The target is a NADAR domain-containing protein from the Terrabacteria group, and the sequence used may be just one domain of it. The site is mostly helical, with a few loop and strand residues, and mixes nonpolar side chains with charged ones.

Target sequence: MSGSVGEPRSVEEVRALEERGHHLKYVYFWGHQPGPGGQACLSQWWESPFTVDDVTFRTAEHWMMAQKARLFGDEEAFTRILAAPHPKAAKDLGQKVRGFDEATWVDHRFEIVTAGNVAKFGQDSTLREYLLGTGSRVLVEASPRDRIWGIGLAADDDRAASPSQWLGLNLLGFALMEARGRLAAAAT

The binder is a 123-residue nanobody, numbered sequentially along its chain rather than by an antibody scheme.

Starting sequence: QVQLVESGGGLVQAGGSLRLSCAASGRTFIILSMGWFRQAPGKERESVAAISTIDNRAHYADSVKGRFTISRDNSKNTVYLQMNSLKPEDTAVYYCAAGVAFSKLREERYDYWGQGTQVTVSS

A model of the two together, with the target as the first chain:
Amino acid sequence: MSGSVGEPRSVEEVRALEERGHHLKYVYFWGHQPGPGGQACLSQWWESPFTVDDVTFRTAEHWMMAQKARLFGDEEAFTRILAAPHPKAAKDLGQKVRGFDEATWVDHRFEIVTAGNVAKFGQDSTLREYLLGTGSRVLVEASPRDRIWGIGLAADDDRAASPSQWLGLNLLGFALMEARGRLAAAAT
Amino acid sequence: QVQLVESGGGLVQAGGSLRLSCAASGRTFIILSMGWFRQAPGKERESVAAISTIDNRAHYADSVKGRFTISRDNSKNTVYLQMNSLKPEDTAVYYCAAGVAFSKLREERYDYWGQGTQVTVSS
């Protein structure tokens, strides 16, 4: 299978590929603390500044929350998020964005997170090499608490090995895979 | 709440070039997409090119790929359409549009429209 065209973008597509007999390989990541495998850089909270339109974002979390503020026209929240001293503060400010509408956020959040990760991984050669080096593996955020961006299961939970038993959408994993495909295409 | 003003249209011979500009003003903070559309006499308006304001990803109609380039000023609020190798079939009124969503080439996803600028390509 080729890069971005043949790769799954949802849990349903992962399950369908397995049902057709494809042998998928996985990278599980959780948390932003450095470890021997290097996968912590996949976290939205990993400290790696990147710049878009002359604005610098300290982490992909700052990016996501800033674009949420922009989507809902909350300029005050946007400014405060850019100034946030760490990703937890950015997340907390993002939860207070005025004018929030869940349906609108759901419709835009995947593309927002994808765009931020293209910039993050595209602007640092070490990060780019790591992400491209994951090949065609399915990237899985093994967060026991996050059922939107992760699978709602820790990596050591027996159910994490079976996509049919995942409790979450794994949107961060799929957004990282889409970013990987875009960066691979740009390199050719 | 958003105003769009096109400029740069005119008369040009086939094979020539033109550069259209579109300046956005007002509540531009909320714009996530900008694009160019065109309408020739007696035809429906069709998409030409679009650009995302967050990552500058561009999309083109098949009829203009390789000839037209959409771009943004780094200071934002202005988009350009560089039109090269122009053909008589490119004759149309060109409209700038802006959307508060990731609209790509989907005309119905654009919320604000300019008044248009005429491009005439003579043989």

Every structure and every effect on binding described here comes from computation, not experiment.

At the start, the binder's F29 in CDR1 lies against the target's A69, R70, G73, D74, E75 and F78. In CDR2, I54 meets the target's W63, while F102 in CDR3 rests on the target's H108, E111 and I112. Framework residue R72 forms a salt bridge with the target's D53. Each variant adds binder mutations to the incumbent, the best design so far, and is compared with it.

What happens with T53→G in CDR2?

Prediction: Computed binding goes down. The binder's threonine hydrogen-bonds to the target's R70, whereas the glycine variant has no reliable pose. Removing the side chain may cost that bond or loosen the loop.

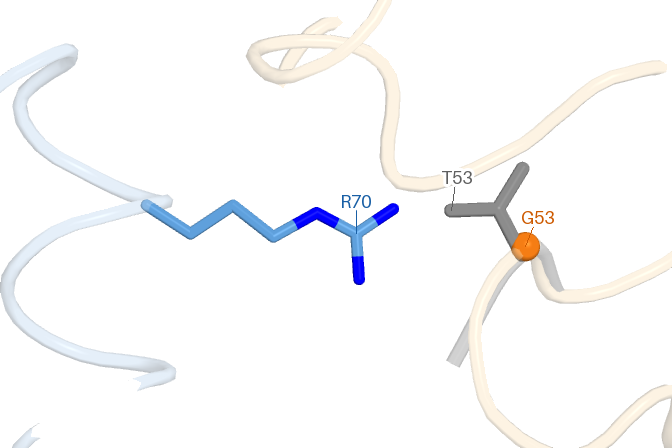
T53→G overlaid on the earlier pose near the target's R70, with the old side chain gray, the new residue orange and target residues blue. These views use one predicted model apiece and draw its polar contacts as dashes; only those that persist from model to model count as bonds in the text.

How do D55→T and N56→D in CDR2 fare together?

Prediction: The variant is predicted to bind worse and cannot be placed with confidence. The binder's D55 sat against the target's A115, and N56 grazed the target's D53. Shifting the negative charge toward that aspartate could cause repulsion, though either mutation may be responsible.

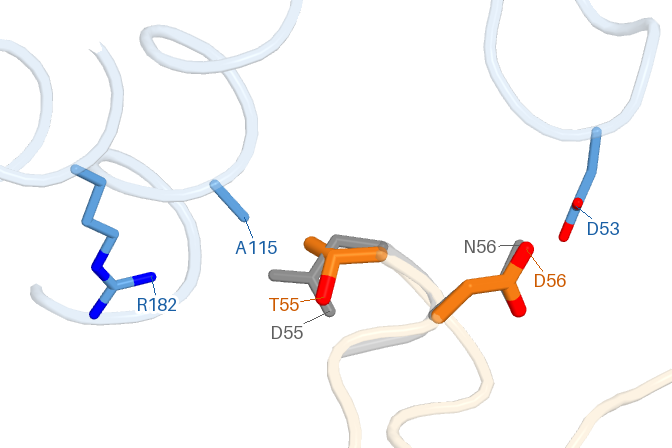
D55→T and N56→D overlaid on the earlier pose, with the target's D53, A115 and R182.

What about R57→V in CDR2 with K104→I in CDR3?

Prediction: The pair is predicted to impair binding. The binder's R57 pressed against the target's R182, positive against positive, and K104 brushed the target's E111. Both charges are gone, but with no dependable pose their effects cannot be separated.

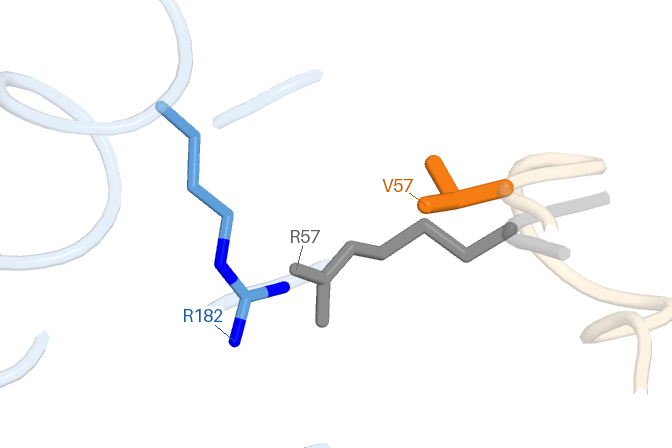
R57→V beside the target's R182.

And R57→L on its own?

Prediction: Computed binding goes up, and this variant becomes the incumbent. Leucine only skims the target's R182, and the binder's I54 gains contact with the target's A115. Relief of charge repulsion is a likely reason. Valine removed that charge too, so the previous loss may reflect its shape or the accompanying K104→I.

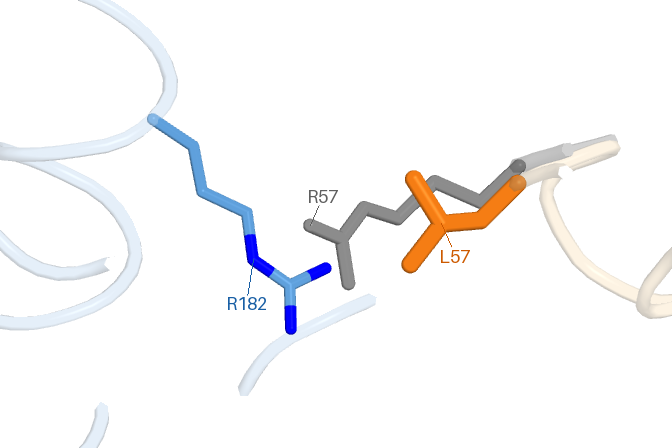
R57→L beside the target's R182.

What follows from F29→S in CDR1 plus D55→Y in CDR2?

Prediction: This variant is predicted to bind far worse, and its pose is uncertain. Serine is too small to cover the target surface around R70 and F78 as the binder's F29 did. Tyrosine cannot keep the salt bridge that the binder's D55 makes with the target's R182 in the incumbent. Either loss could matter.

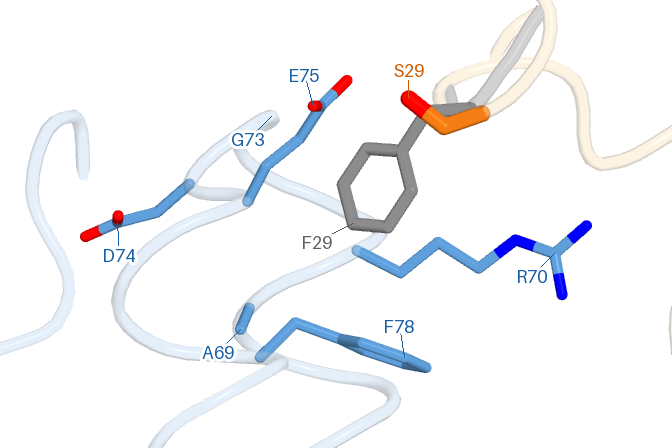
F29→S overlaid on the earlier pose, with the target's A69, R70, G73, D74, E75 and F78.

How does T53→M in CDR2 do alongside A101→G in CDR3?

Prediction: Together they are predicted to improve binding, and both are carried forward. Methionine gives up the hydrogen bond to the target's R70 and only lightly touches that residue and the target's D53. Glycine, like alanine, just reaches the target's H108. These contacts do not explain the gain, but they suggest the hydrogen bond is dispensable.

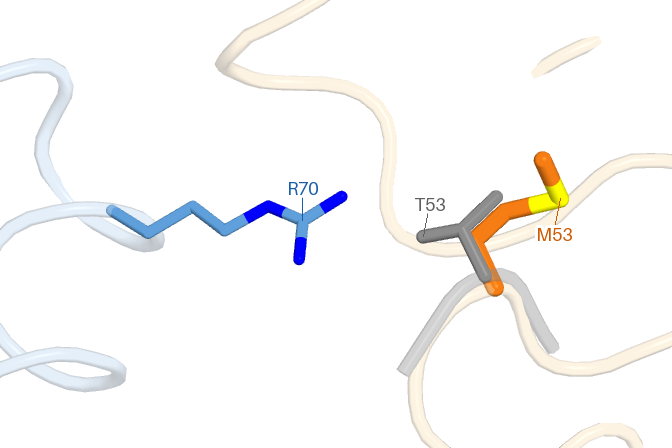
T53→M near the target's R70.

What is the effect of I54→V in CDR2 with V100→L in CDR3?

Prediction: Computed binding falls. Valine still meets the target's W63 but no longer reaches A115, while binder position 100 makes only glancing contact with the target's L71 either way. Isoleucine's extra carbon may help span this nonpolar patch, although the mutation is not tested alone.

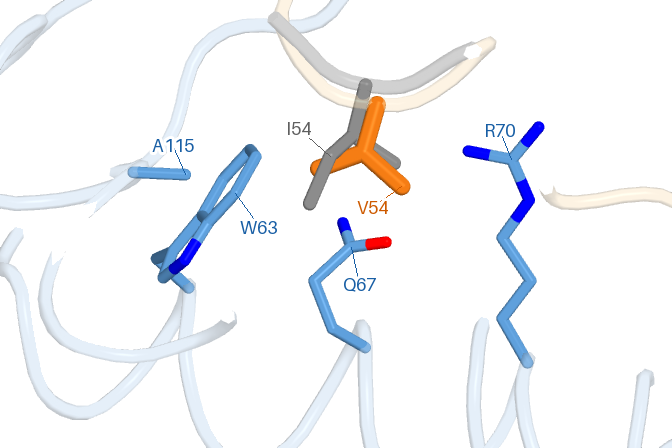
I54→V among the target's W63, Q67, R70 and A115.

What does F102→W do in CDR3?

Prediction: It is predicted to impair binding severely. Tryptophan keeps the backbone hydrogen bond to the target's H108 and still lies against H108 and E111, but loses I112. Elsewhere, the binder's I54 loses the target's A115, while its L32 gains the target's L71. The larger ring may fit poorly and shift the binder.

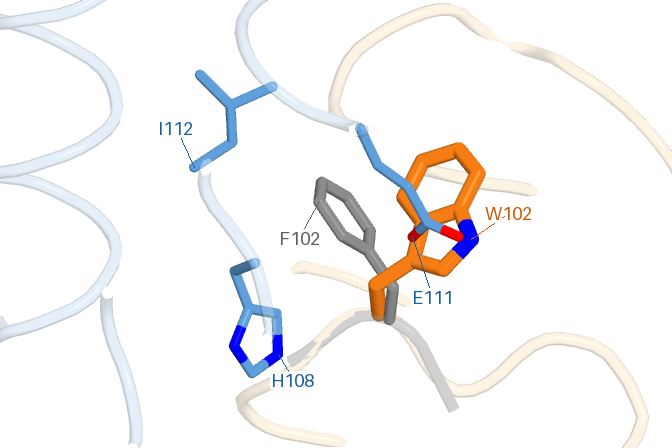
F102→W with the target's H108, E111 and I112.

How does the neighboring mutation G101→D fare?

Prediction: Computed binding drops steeply, and no trustworthy pose emerges. The binder's glycine had only marginal contact with the target's H108. Since alanine was also accommodated here, the trouble may be aspartate's charge or bulk close to the target surface.

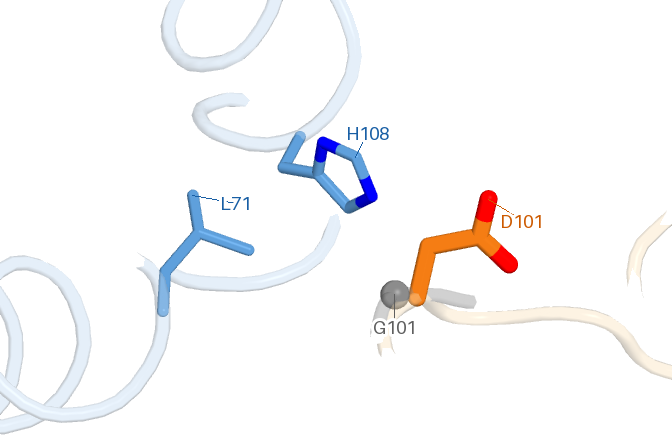
G101→D near the target's L71 and H108.

What comes of I31→T and L32→I in CDR1?

Prediction: The variant is predicted to bind worse. Threonine keeps the backbone hydrogen bond to the target's R70, and isoleucine lies against R70 as leucine did. The binder's I54 loses the target's A115, hinting at a small shift, but the local contacts offer no explanation.

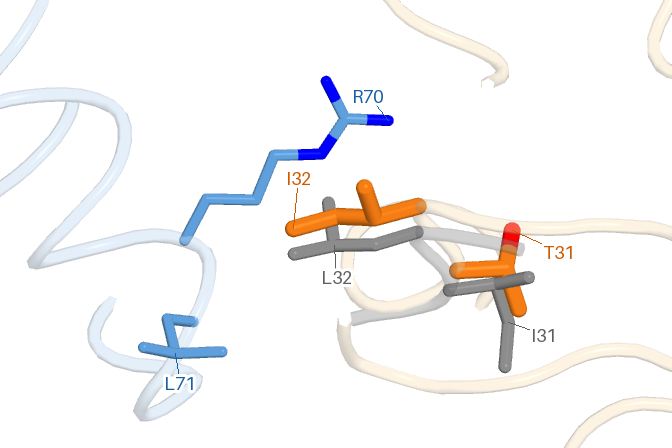
L32→I and I31→T beside the target's R70 and L71.

What happens when F29→Y adds a hydroxyl in CDR1?

Prediction: Computed binding goes down sharply, and the model finds no convincing placement. The binder's phenylalanine fits against the target's R70, G73, E75 and F78, with a backbone hydrogen bond to R70. That niche may lack room or a bonding partner for the hydroxyl.

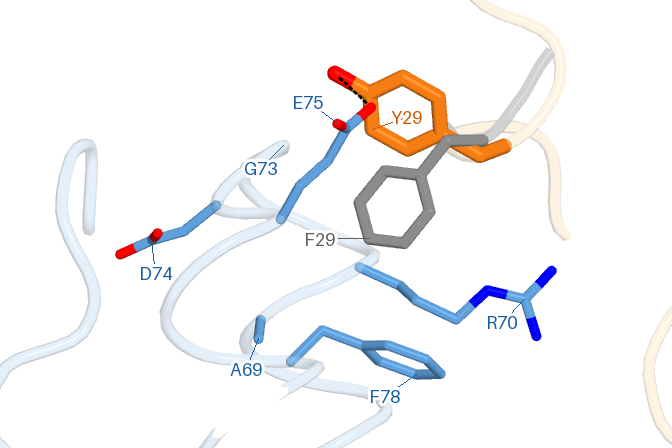
F29→Y among the target's A69, R70, G73, D74, E75 and F78.

What about I30→N in CDR1 with D111→K in CDR3?

Prediction: This variant is predicted to bind better and takes over as the incumbent. Asparagine settles against the target's G73, which isoleucine only brushed. The binder's L32 gains the target's L71, though its R27 loses a hydrogen bond to the G73 backbone. Binder residue 111 has no consistent target contact before or after. A closer CDR1 fit could help, as could added positive charge facing a site with several acidic residues, but neither mutation can be credited alone.

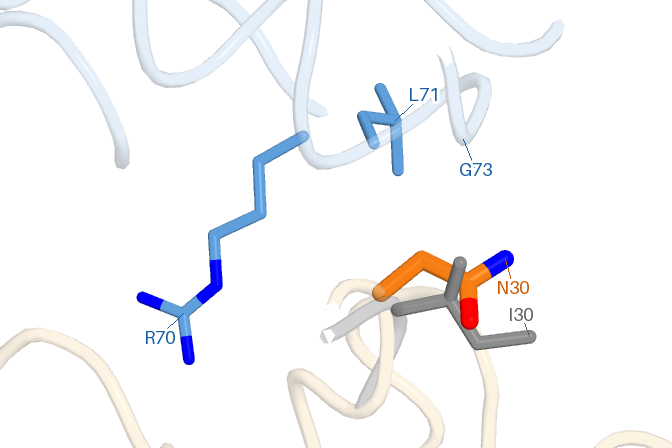
I30→N near the target's R70, L71 and G73.

How do D55→G in CDR2 and G101→D in CDR3 combine?

Prediction: They are predicted to impair binding greatly, leaving the pose unresolved. Glycine has no side chain to pair with the target's R182 or rest on A115, and aspartate lands where the binder skimmed the target's L71 and H108. G101→D already caused a large predicted loss alone, so this says little about position 55.

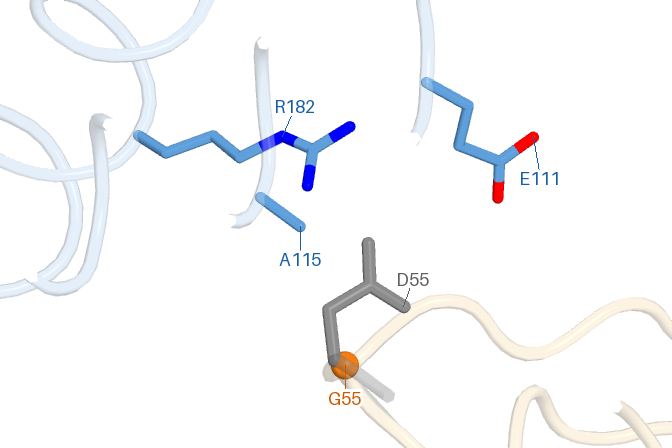
D55→G overlaid on the earlier pose, with the target's E111, A115 and R182.

What does D55→Y do by itself?

Prediction: Computed binding is much lower. Tyrosine still contacts the target's A115 but loses the salt bridge to R182. The binder's I54 also loses A115, and its K104 loses a salt bridge to the target's E111. Aspartate appears worth keeping despite lying near the like-charged E111, probably for both its pairing with R182 and its compact size.

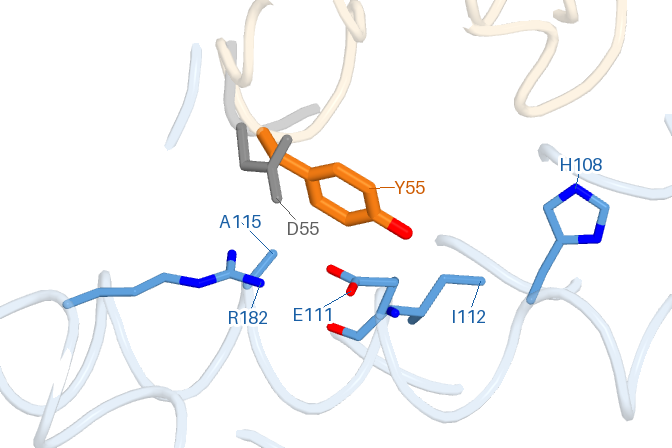
D55→Y with the target's H108, E111, I112, A115 and R182.

How do F102→I and R109→N in CDR3 fare?

Prediction: Computed binding is about the same, so the incumbent stays. Isoleucine retains the backbone hydrogen bond to the target's H108 and the packing on H108 and E111, but not I112. Asparagine gives up the salt bridge to the target's D107. Unless the mutations offset each other, neither the ring nor that bridge seems essential. Tryptophan's large penalty therefore probably owes more to bulk than to losing I112.

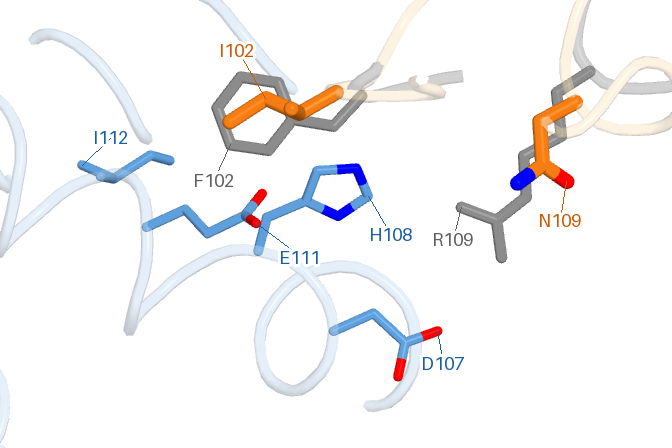
F102→I and R109→N with the target's D107, H108, E111 and I112.

What results from F29→K in CDR1 plus I54→T in CDR2?

Prediction: The variant is predicted to bind much worse and has no credible pose. Lysine brings a positive charge to the niche beside the target's R70. Threonine puts a hydroxyl where isoleucine spanned the target's W63, I112 and A115. Both weaken nonpolar packing in principle, and their shares are unknown.

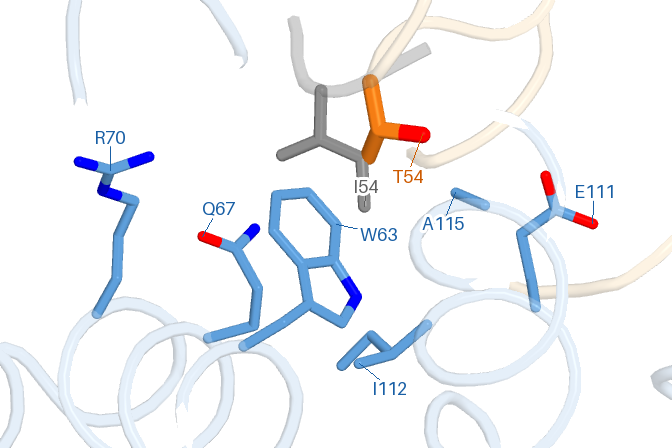
I54→T among the target's W63, Q67, R70, E111, I112 and A115.

And F29→G in CDR1 with F102→Y in CDR3?

Prediction: Computed binding falls a long way, with no settled pose. Glycine removes the ring that lay between the target's R70 and F78, and tyrosine enlarges the one against the target's H108, E111 and I112. The result fits earlier losses at both positions without isolating either.

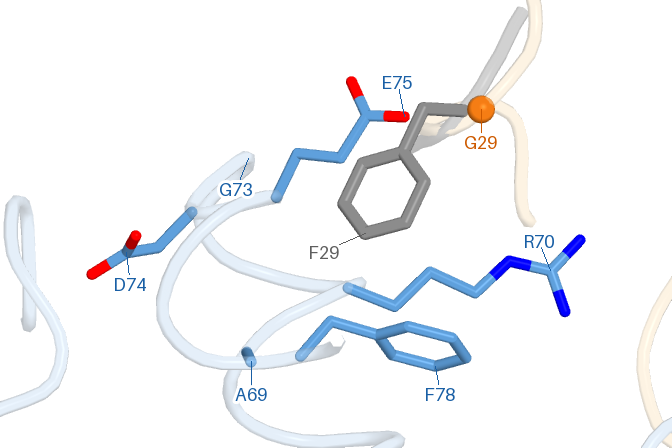
F29→G overlaid on the earlier pose, with the target's A69, R70, G73, D74, E75 and F78.

The best design overall carries I30→N, T53→M, R57→L, A101→G and D111→K. It is predicted to bind far better than the start, with moderate confidence in its modelled interface.

Final sequence: QVQLVESGGGLVQAGGSLRLSCAASGRTFNILSMGWFRQAPGKERESVAAISMIDNLAHYADSVKGRFTISRDNSKNTVYLQMNSLKPEDTAVYYCAAGVGFSKLREERYKYWGQGTQVTVSS

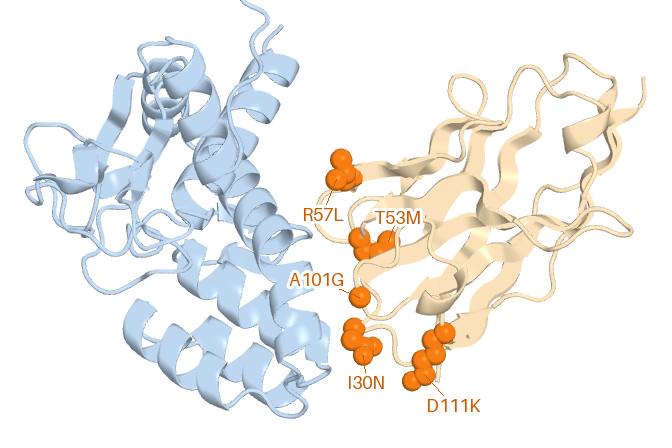
The final complex, with the target pale blue, the binder pale orange and side chains that differ from the start as orange spheres.

The predictions favor a binder built on well-fitted nonpolar side chains. Phenylalanine at binder position 29 suits the niche around the target's R70, G73 and F78, supported by N30 on the target's G73 and L32 on its R70 and L71. Isoleucine at 54 spans the target's W63, I112 and A115. Position 102 takes phenylalanine, or possibly isoleucine, against the target's H108 and E111.

Around that packing, the predictions favor aspartate at binder position 55 and leucine at 57, both near the target's R182. The binder's R72, K104 and R109 pair with the target's D53, E111 and D107, respectively, though none is tested alone and the last may be dispensable. The clearest things to avoid are tyrosine at 29 or 55, tryptophan at 102, aspartate at 101, glycine at 53, and arginine at 57 facing the target's own arginine.